Cas2 is a CRISPR-associated endoribonuclease, and the binder designed against it here is a nanobody. The site is a largely hydrophobic patch of β-strands and adjoining loops, with a glutamate among them.

Target sequence: MFVVMAYDINVKRVNKALKIGRRYLSWTQNSLFEGELTKAQLAKLKAELKKVIKEDEDSIVFYLVRRPQYMERQVMGKEKGELGLIL

Starting nanobody: QVQLQESGGGLVQAGGSLKLSCTASGLTESLYVLGWFRQIARKKREFVASIYLFIPLTNYLDSVKGRFIISRDDAKNTLYLQMNSLKPEDTAVYYCAARPFGTYSNDVDDYQYWGQGTQVTVSS

Folding the sequences together gives this model.
Amino acid sequence: MFVVMAYDINVKRVNKALKIGRRYLSWTQNSLFEGELTKAQLAKLKAELKKVIKEDEDSIVFYLVRRPQYMERQVMGKEKGELGLIL
Amino acid sequence: QVQLQESGGGLVQAGGSLKLSCTASGLTESLYVLGWFRQIARKKREFVASIYLFIPLTNYLDSVKGRFIISRDDAKNTLYLQMNSLKPEDTAVYYCAARPFGTYSNDVDDYQYWGQGTQVTVSS
């Protein structure tokens, strides 16, 4: 499945989160990662990120695309609406 | 085969606006990211903005955020770049480009398809 991960993570924690993300996805600058993951890899990525972020401060949005018509949006931490869309 | 063609460039006074267009043909059902790059003089092409064809995400170069707006019209297979509050340092050849999803970053080397470019000149 294709994954785009948008994030807004406090600078104190962001470098750890970036190291985790780079093991699974390609960093596209401006708070975005993208790539193709299996369901198991996505679950592992989420588990690792959960250990680093503060859910009452940080926000991660996953866009999961199996086909152009099947997009799912998932939020880890705070829901910030469309803030992950980087203007 | 993917083909990209830009239009809408020209001469404009500082503070003015231009809207660039890029018609795309030959795009398959593959997942693509479309973008705009610019080249100042003989420097390396610089990322300006990108838009995903299948999710509501856009990305911008920091120096153009709030001034430039990327958009698309899927019915017309057309990508746009609305450029507002133009500055002399925005003077460049602007290129429309496309890359497949999931392989890389917004680096110029990751884009496979390119238009021929359109000149934008901002006078002081």
């Amino acid at each position: 499945m294709f994954v785009v991960m948008a994030y807004d993570i406090n600078v104190k924690r962001v470098n750890k989160a970036l190291k985790i993300g780079r093991r699974y996805l390609s960093w596209t600058q401006n708070s975005l990662f993208e790539g193709e993951l299996t369901k198991a890899q996505l679950a592992k990525l989420k588990a690792e990120l959960k250990k680093v972020i503060k859910e009452d401060e940080d926000s991660i949005v996953f866009y999961l695309v199996r086909r152009p018509q099947y997009m799912e949006r998932q939020v880890m931490g705070k829901e910030k609406g469309e803030l992950g869309l980087i203007l | 085969q993917v083909q990209l063609q830009e239009s809408g460039g020209g001469l404009v006074q500082a503070g003015g606006s231009l809207k660039l267009s890029c018609t795309a043909s030959g795009l398959t059902e593959s997942l693509y990211v479309l973008g705009w790059f610019r080249q100042i003089a003989r420097k390396k092409r610089e990322f300006v903005a990108s838009i995903y064809l299948f999710i509501p995400l856009t990305n911008y170069l920091d120096s153009v955020k709030g001034r430039f707006i990327i958009s698309r019209d899927d019915a017309k297979n057309t990508l746009y770049l609305q450029m507002n509050s133009l500055k002399p340092e925005d003077t460049a050849v602007y290129y429309c480009a496309a890359r497949p999803f999931g392989t890389y970053s917004n680096d110029v080397d990751d884009y496979q398809y390119w238009g021929q470019g359109t000149q934008v000149t901002v006078s002081s």

Numbering is sequential along each chain. All structures and outcomes below are predictions, untested by experiment.

At the start, the nanobody's CDR2 loop lies against target Val4, Leu32, Tyr63 and Val65, while CDR3 meets Phe2, Val4 and Glu34. Each mutant is compared with the template, the best design so far. Swaps are always in the binder.

## Mutant 1: Tyr32Phe + Thr58Ile

The model predicts unaltered binding for Tyr32Phe + Thr58Ile. Neither aromatic at CDR1 position 32 makes steady contact. In CDR2, Thr58 only grazes target Leu85 and Leu87, whereas Ile58 forms a backbone hydrogen bond with Leu87. Binder Asn59 loses target Asn30. The template stays.

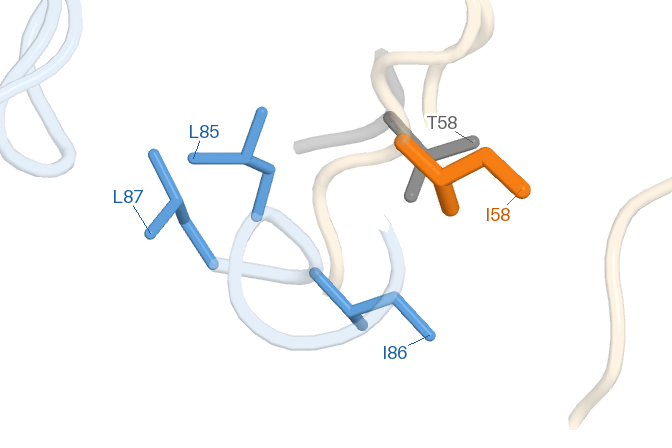
Thr58Ile beside target Leu85, Ile86 and Leu87, with the old side chain gray, the new one orange and the target blue. In every panel, a dashed line is a polar contact in that particular model; the text counts only contacts that most of the models share.

## Mutant 2: Thr103Ile

Thr103Ile has no expected effect on affinity. Both side chains at this CDR3 position merely brush target Glu34, so the added hydrophobicity probably has little to bury against. The swap is dropped.

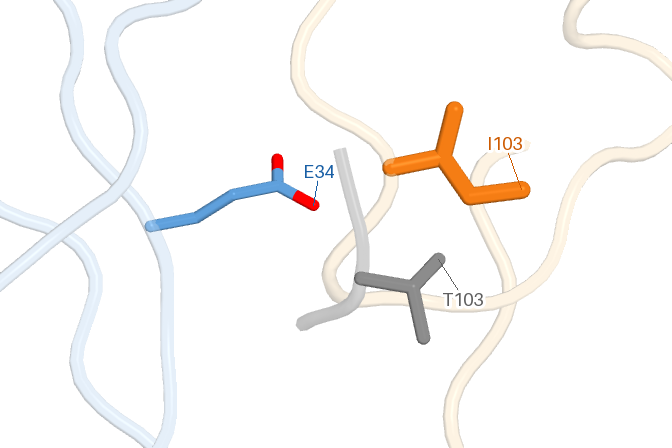
Thr103Ile near target Glu34.

## Mutant 3: Leu57Trp + Gly102Thr

Leu57Trp + Gly102Thr is modelled as a severely compromised binder, with no reliable docking. In the template, which stays, Leu57 rests on target Val4, Leu32 and Tyr63, and the Gly102 backbone hydrogen-bonds to Glu34. Either larger residue could crowd the interface.

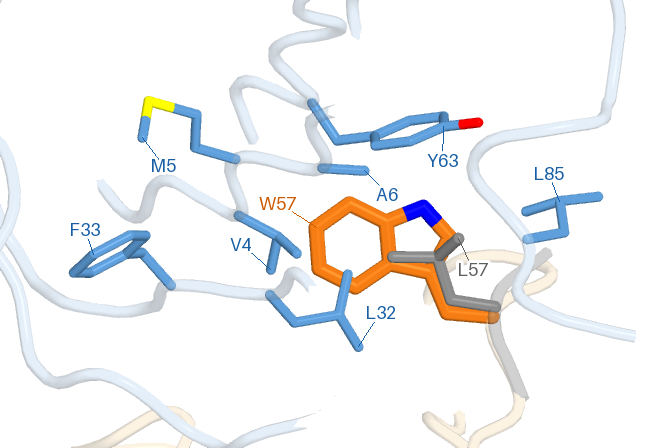
Leu57Trp overlaid on the template's pose, near target Val4, Leu32 and Tyr63.

## Mutant 4: Leu57Phe + Arg99Tyr

Taken together, Leu57Phe + Arg99Tyr appear in the model to disfavor binding strongly, and are discarded. No dependable complex emerges. Phenylalanine puts a rigid ring in leucine's place, and neutral tyrosine cannot reproduce the salt bridge from CDR3 Arg99 to target Glu34. Their shares cannot be separated.

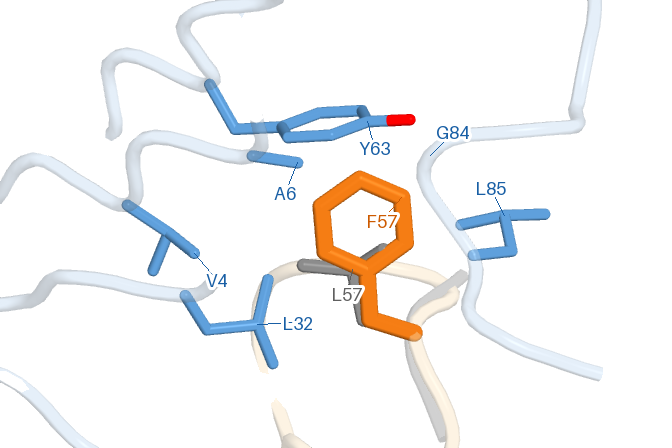
Leu57Phe overlaid on the template's pose, near target Val4, Leu32 and Tyr63.

## Mutant 5: Tyr32Phe + Phe54Tyr

The model predicts improved binding for Tyr32Phe + Phe54Tyr. CDR2 residue 54 shifts from target Val65 to Pro68, and residue 32, previously without a steady partner, takes over Val65. Binder Thr58 gains a hydrogen bond to the backbone of target Gly84, while binder Leu31 and Tyr52 lose some packing.

The two rings may cover this nonpolar surface better together, though neither swap can be credited alone. This mutant becomes the template.

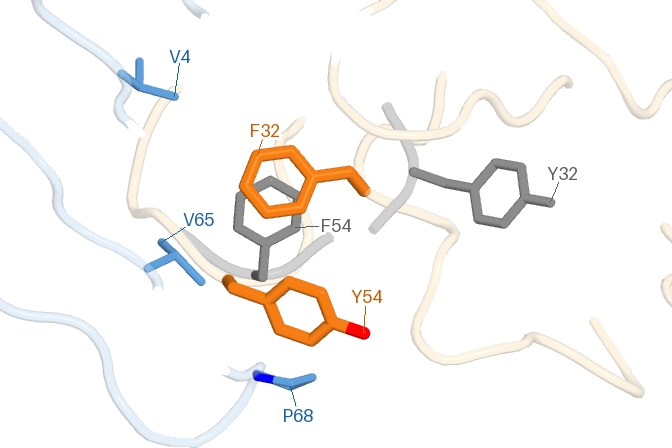
Phe54Tyr and Tyr32Phe with target Val4, Val65 and Pro68.

## Mutant 6: Ile55Val

No effect on affinity is expected from Ile55Val. In CDR2, isoleucine touches target Val4, Tyr63 and Val65, and the shorter valine keeps only Tyr63. Binder Phe32 now reaches Val4, which may compensate. The template keeps Ile55.

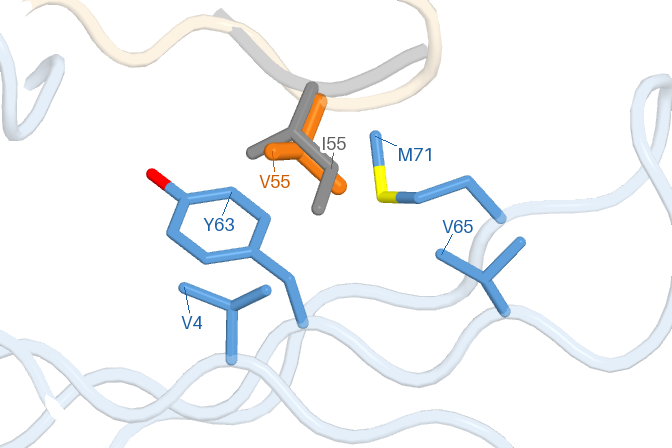
Ile55Val with target Val4, Tyr63, Val65 and Met71.

## Mutant 7: Thr103Ile + Tyr104Pro

Thr103Ile + Tyr104Pro behaves in the model as a much poorer binder, lacking a trustworthy pose, and is set aside. Thr103 only skims target Glu34, and Tyr104 skims Ser26, Trp27, Thr28 and Glu34. Such light contacts do not explain the loss. A branched residue followed by proline may restrict the shape of CDR3.

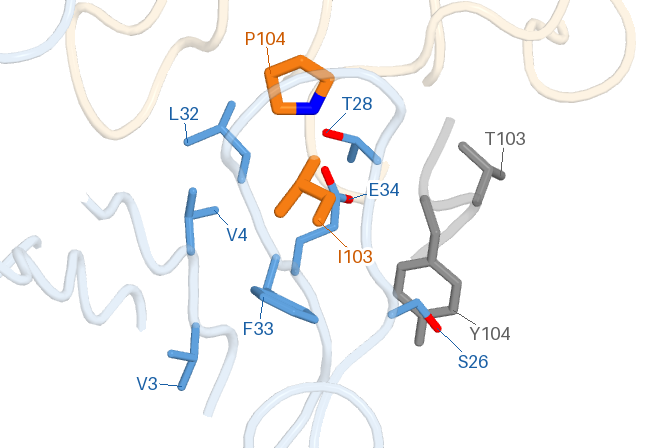
Thr103Ile and Tyr104Pro overlaid on the template's pose, near target Ser26, Thr28 and Glu34.

## Mutant 8: Tyr52Glu

On its own, Tyr52Glu is predicted to disfavor binding heavily, leaving the docking uncertain. CDR2 Tyr52 lies against target Val4 and Leu32 and hydrogen-bonds to Glu34. Glutamate removes the ring and probably sets one negative charge against another. Tyr52 stays.

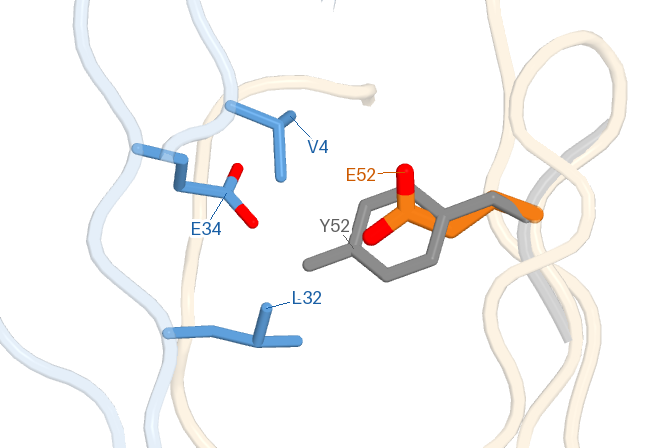
Tyr52Glu overlaid on the template's pose, near target Val4, Leu32 and Glu34.

## Mutant 9: Leu57Gly + Phe101Asp

The model predicts greatly impaired binding for Leu57Gly + Phe101Asp and cannot place it confidently. Leu57 covers target Leu32, Tyr63 and Gly84, while CDR3 Phe101 covers Phe2, Val3, Glu34 and Gly35. The pair strips out two hydrophobic side chains and may bring an acid near Glu34. Neither swap is kept.

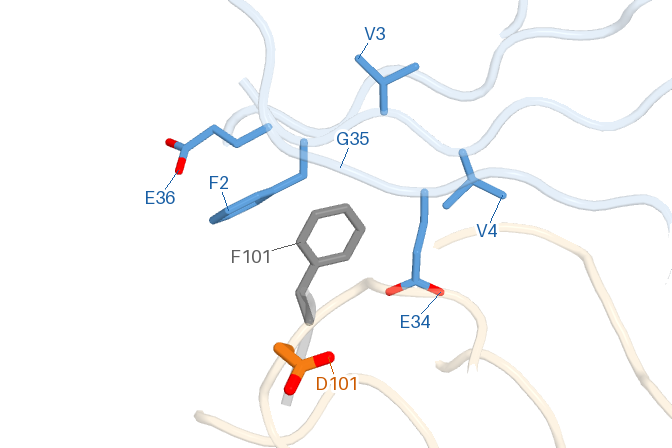
Phe101Asp overlaid on the template's pose, near target Phe2, Val3, Glu34 and Gly35.

## Mutant 10: Arg99Tyr + Tyr104Arg

The expected effect of Arg99Tyr + Tyr104Arg on affinity is highly detrimental, with no convincing complex. The salt bridge from Arg99 to target Glu34 is removed, and an arginine at the lightly engaged position 104 does not rescue it. The placement of the charge seems to matter. The template is unchanged.

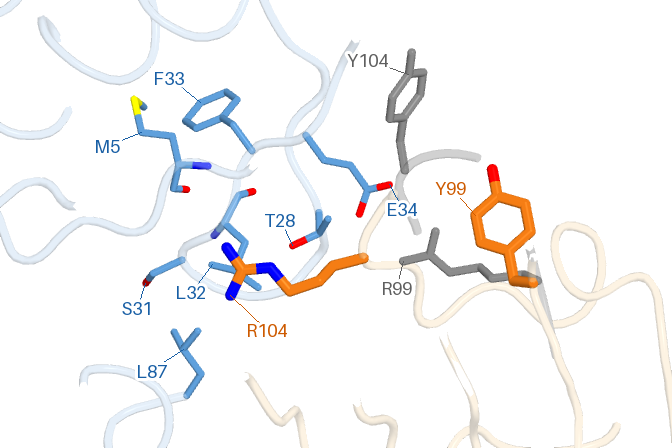
Arg99Tyr and Tyr104Arg overlaid on the template's pose, near target Thr28, Leu32 and Glu34.

## Mutant 11: Asn59Gln

Asn59Gln is modelled as equivalent to the template, which stays. CDR2 Asn59 hydrogen-bonds to target Asn30, whereas the longer glutamine bonds to the Gln29 backbone and leans on Leu32. Binder Thr58 loses its bond to target Gly84. The exchanges seem to balance.

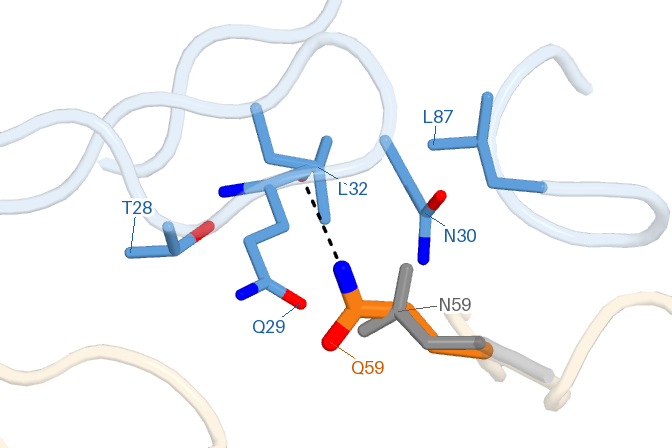
Asn59Gln with target Gln29, Asn30 and Leu32.

## Mutant 12: Arg99Met

Taken alone, Arg99Met is predicted to disfavor binding sharply, and no reliable pose remains. Methionine is long and flexible like arginine but has no charge to pair with target Glu34. This single swap suggests that the salt bridge is central, and its loss could also account for both Arg99Tyr mutants. Arg99 stays.

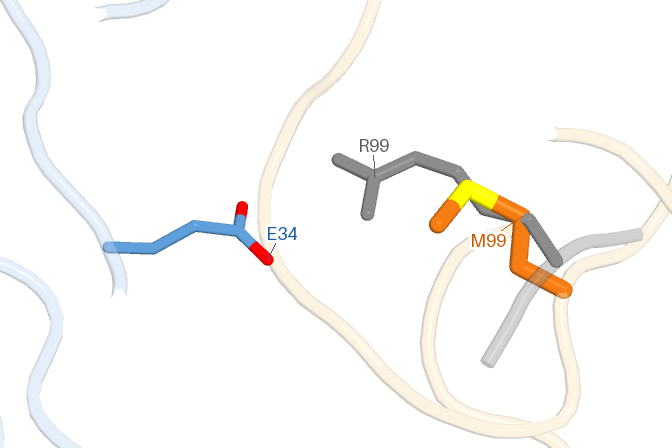
Arg99Met overlaid on the template's pose, near target Glu34.

## Mutant 13: Gly102Gln

The model predicts far weaker binding for Gly102Gln, without a settled docking. Gly102 hydrogen-bonds to target Glu34 through its backbone. Glycine allows close approach and unusual backbone angles, which glutamine here, like threonine earlier, may prevent. Gly102 stays.

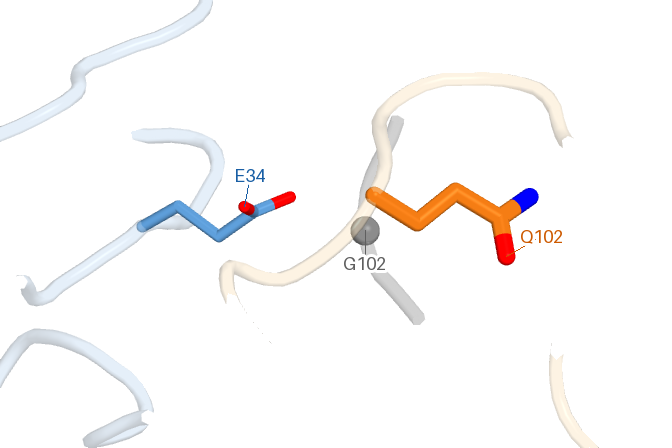
Gly102Gln overlaid on the template's pose, near target Glu34.

## Mutant 14: Pro100Leu + Ser105Gly

The expected effect of Pro100Leu + Ser105Gly on affinity is beneficial. CDR3 position 100 has no steady contact before or after. Ser105 only grazes target Thr28, but Gly105 makes a backbone hydrogen bond to Glu34. Binder Phe32 gains target Phe2 and Pro68, and Tyr54 gains Gln69, while a few contacts go, including Leu57 on target Leu32.

Both swaps free the backbone and may let the loop settle differently, but their contributions are not separated. This mutant is the new template.

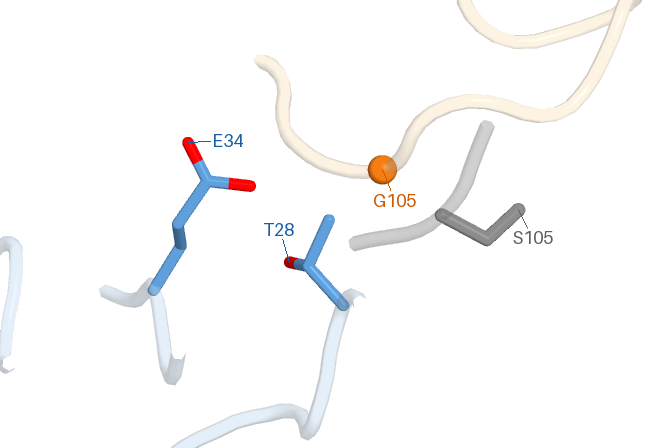
Ser105Gly with target Thr28 and Glu34.

## Mutant 15: Tyr54Leu

Tyr54Leu behaves in the model as a compromised binder. Leucine touches target Pro68 and Gln69 just as tyrosine does, so these contacts do not explain the drop, although binder Phe32 trades Pro68 for Val4. A flat ring may suit proline better. Tyr54 stays.

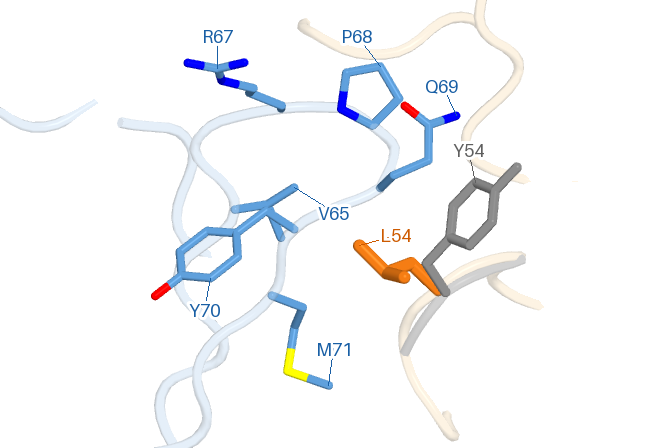
Tyr54Leu with target Pro68 and Gln69.

## Mutant 16: Ile55Trp

By itself, Ile55Trp is predicted to disfavor binding strongly. Isoleucine sits on target Val4 and Tyr63, whereas tryptophan lies on Val65 and Met71. Binder Pro56, Tyr60 and Asn106 also lose contacts. Since valine was tolerated, the likely problem is bulk that displaces the interface. Ile55 stays.

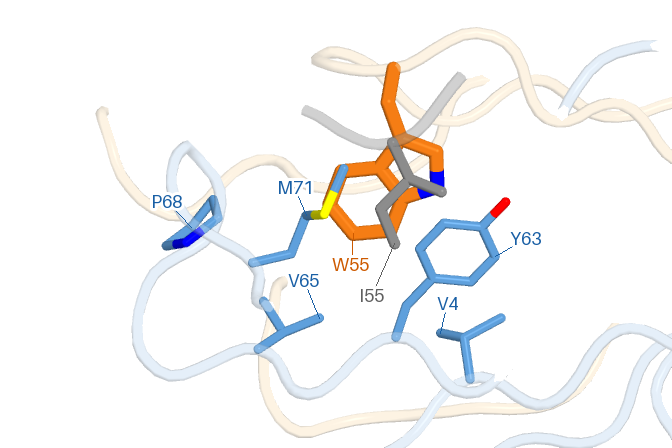
Ile55Trp with target Val4, Tyr63, Val65 and Met71.

## Mutant 17: Tyr104Pro

The model predicts improved binding for Tyr104Pro, which enters the template. Tyr104 by now lies against target Phe2, Ser26, Glu34 and Gly35, and proline keeps all but Gly35. Binder Phe32 gains target Val4, and Tyr60 loses a hydrogen bond to Gln29.

Proline may stiffen the loop in a useful shape. In mutant 7 the same swap accompanied a large predicted loss, but with Ile103 and without Leu100 and Gly105, so its value seems to depend on the surrounding loop.

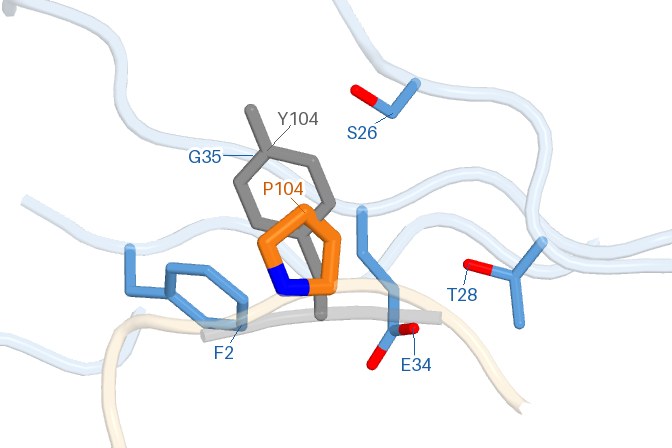
Tyr104Pro with target Phe2, Ser26, Glu34 and Gly35.

## Mutant 18: Thr58Ile + Thr103Ile

Thr58Ile + Thr103Ile has no expected effect on affinity. Either residue at 58 makes backbone hydrogen bonds with target Leu85 and Leu87, which need no particular side chain. Position 103 only brushes target Phe2 before and after. The template stays.

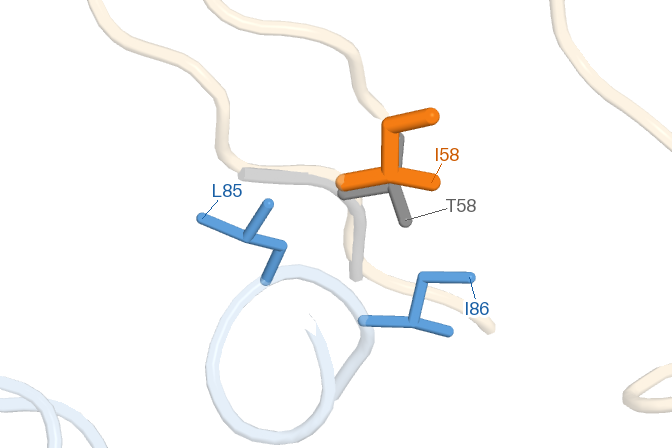
Thr58Ile beside target Leu85 and Ile86.

## What this target wants

The best design is mutant 17, carrying Tyr32Phe + Phe54Tyr + Pro100Leu + Tyr104Pro + Ser105Gly. It has a confidently modelled interface and is predicted to bind far better than the starting nanobody.

Final sequence: QVQLQESGGGLVQAGGSLKLSCTASGLTESLFVLGWFRQIARKKREFVASIYLYIPLTNYLDSVKGRFIISRDDAKNTLYLQMNSLKPEDTAVYYCAARLFGTPGNDVDDYQYWGQGTQVTVSS

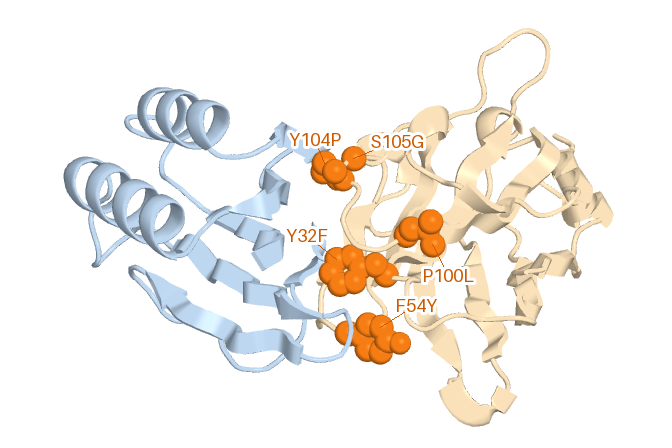
The final complex, with the target pale blue, the binder pale orange and the side chains that differ from the start as orange spheres.

The predictions favor surrounding target Glu34 with complementary partners: a positive charge from Arg99, a hydrogen bond from Tyr52 and the backbone of Gly105. For the nonpolar surface, they favor aromatic rings, with Phe32 on target Phe2, Val4 and Val65, Tyr54 on Pro68 and Gln69, and Phe101 on Phe2, Val65, Arg67 and Pro68.

Position 55 suits a compact branched side chain against target Tyr63. Leu57 ends up on target Leu85 and Leu87, and every mutant replacing it fares badly, though always with a second swap. Binder Pro56, Thr58 and Tyr60 pair with that same strand through their backbones. In CDR3, the predictions favor Gly102, and Pro104 in the company of Leu100 and Gly105. Positions 58, 59 and 103 tolerate the modest swaps tried.

They argue against removing the charge at 99, placing an acid near target Glu34, adding bulk at 55 or 102, and giving up the ring at 54.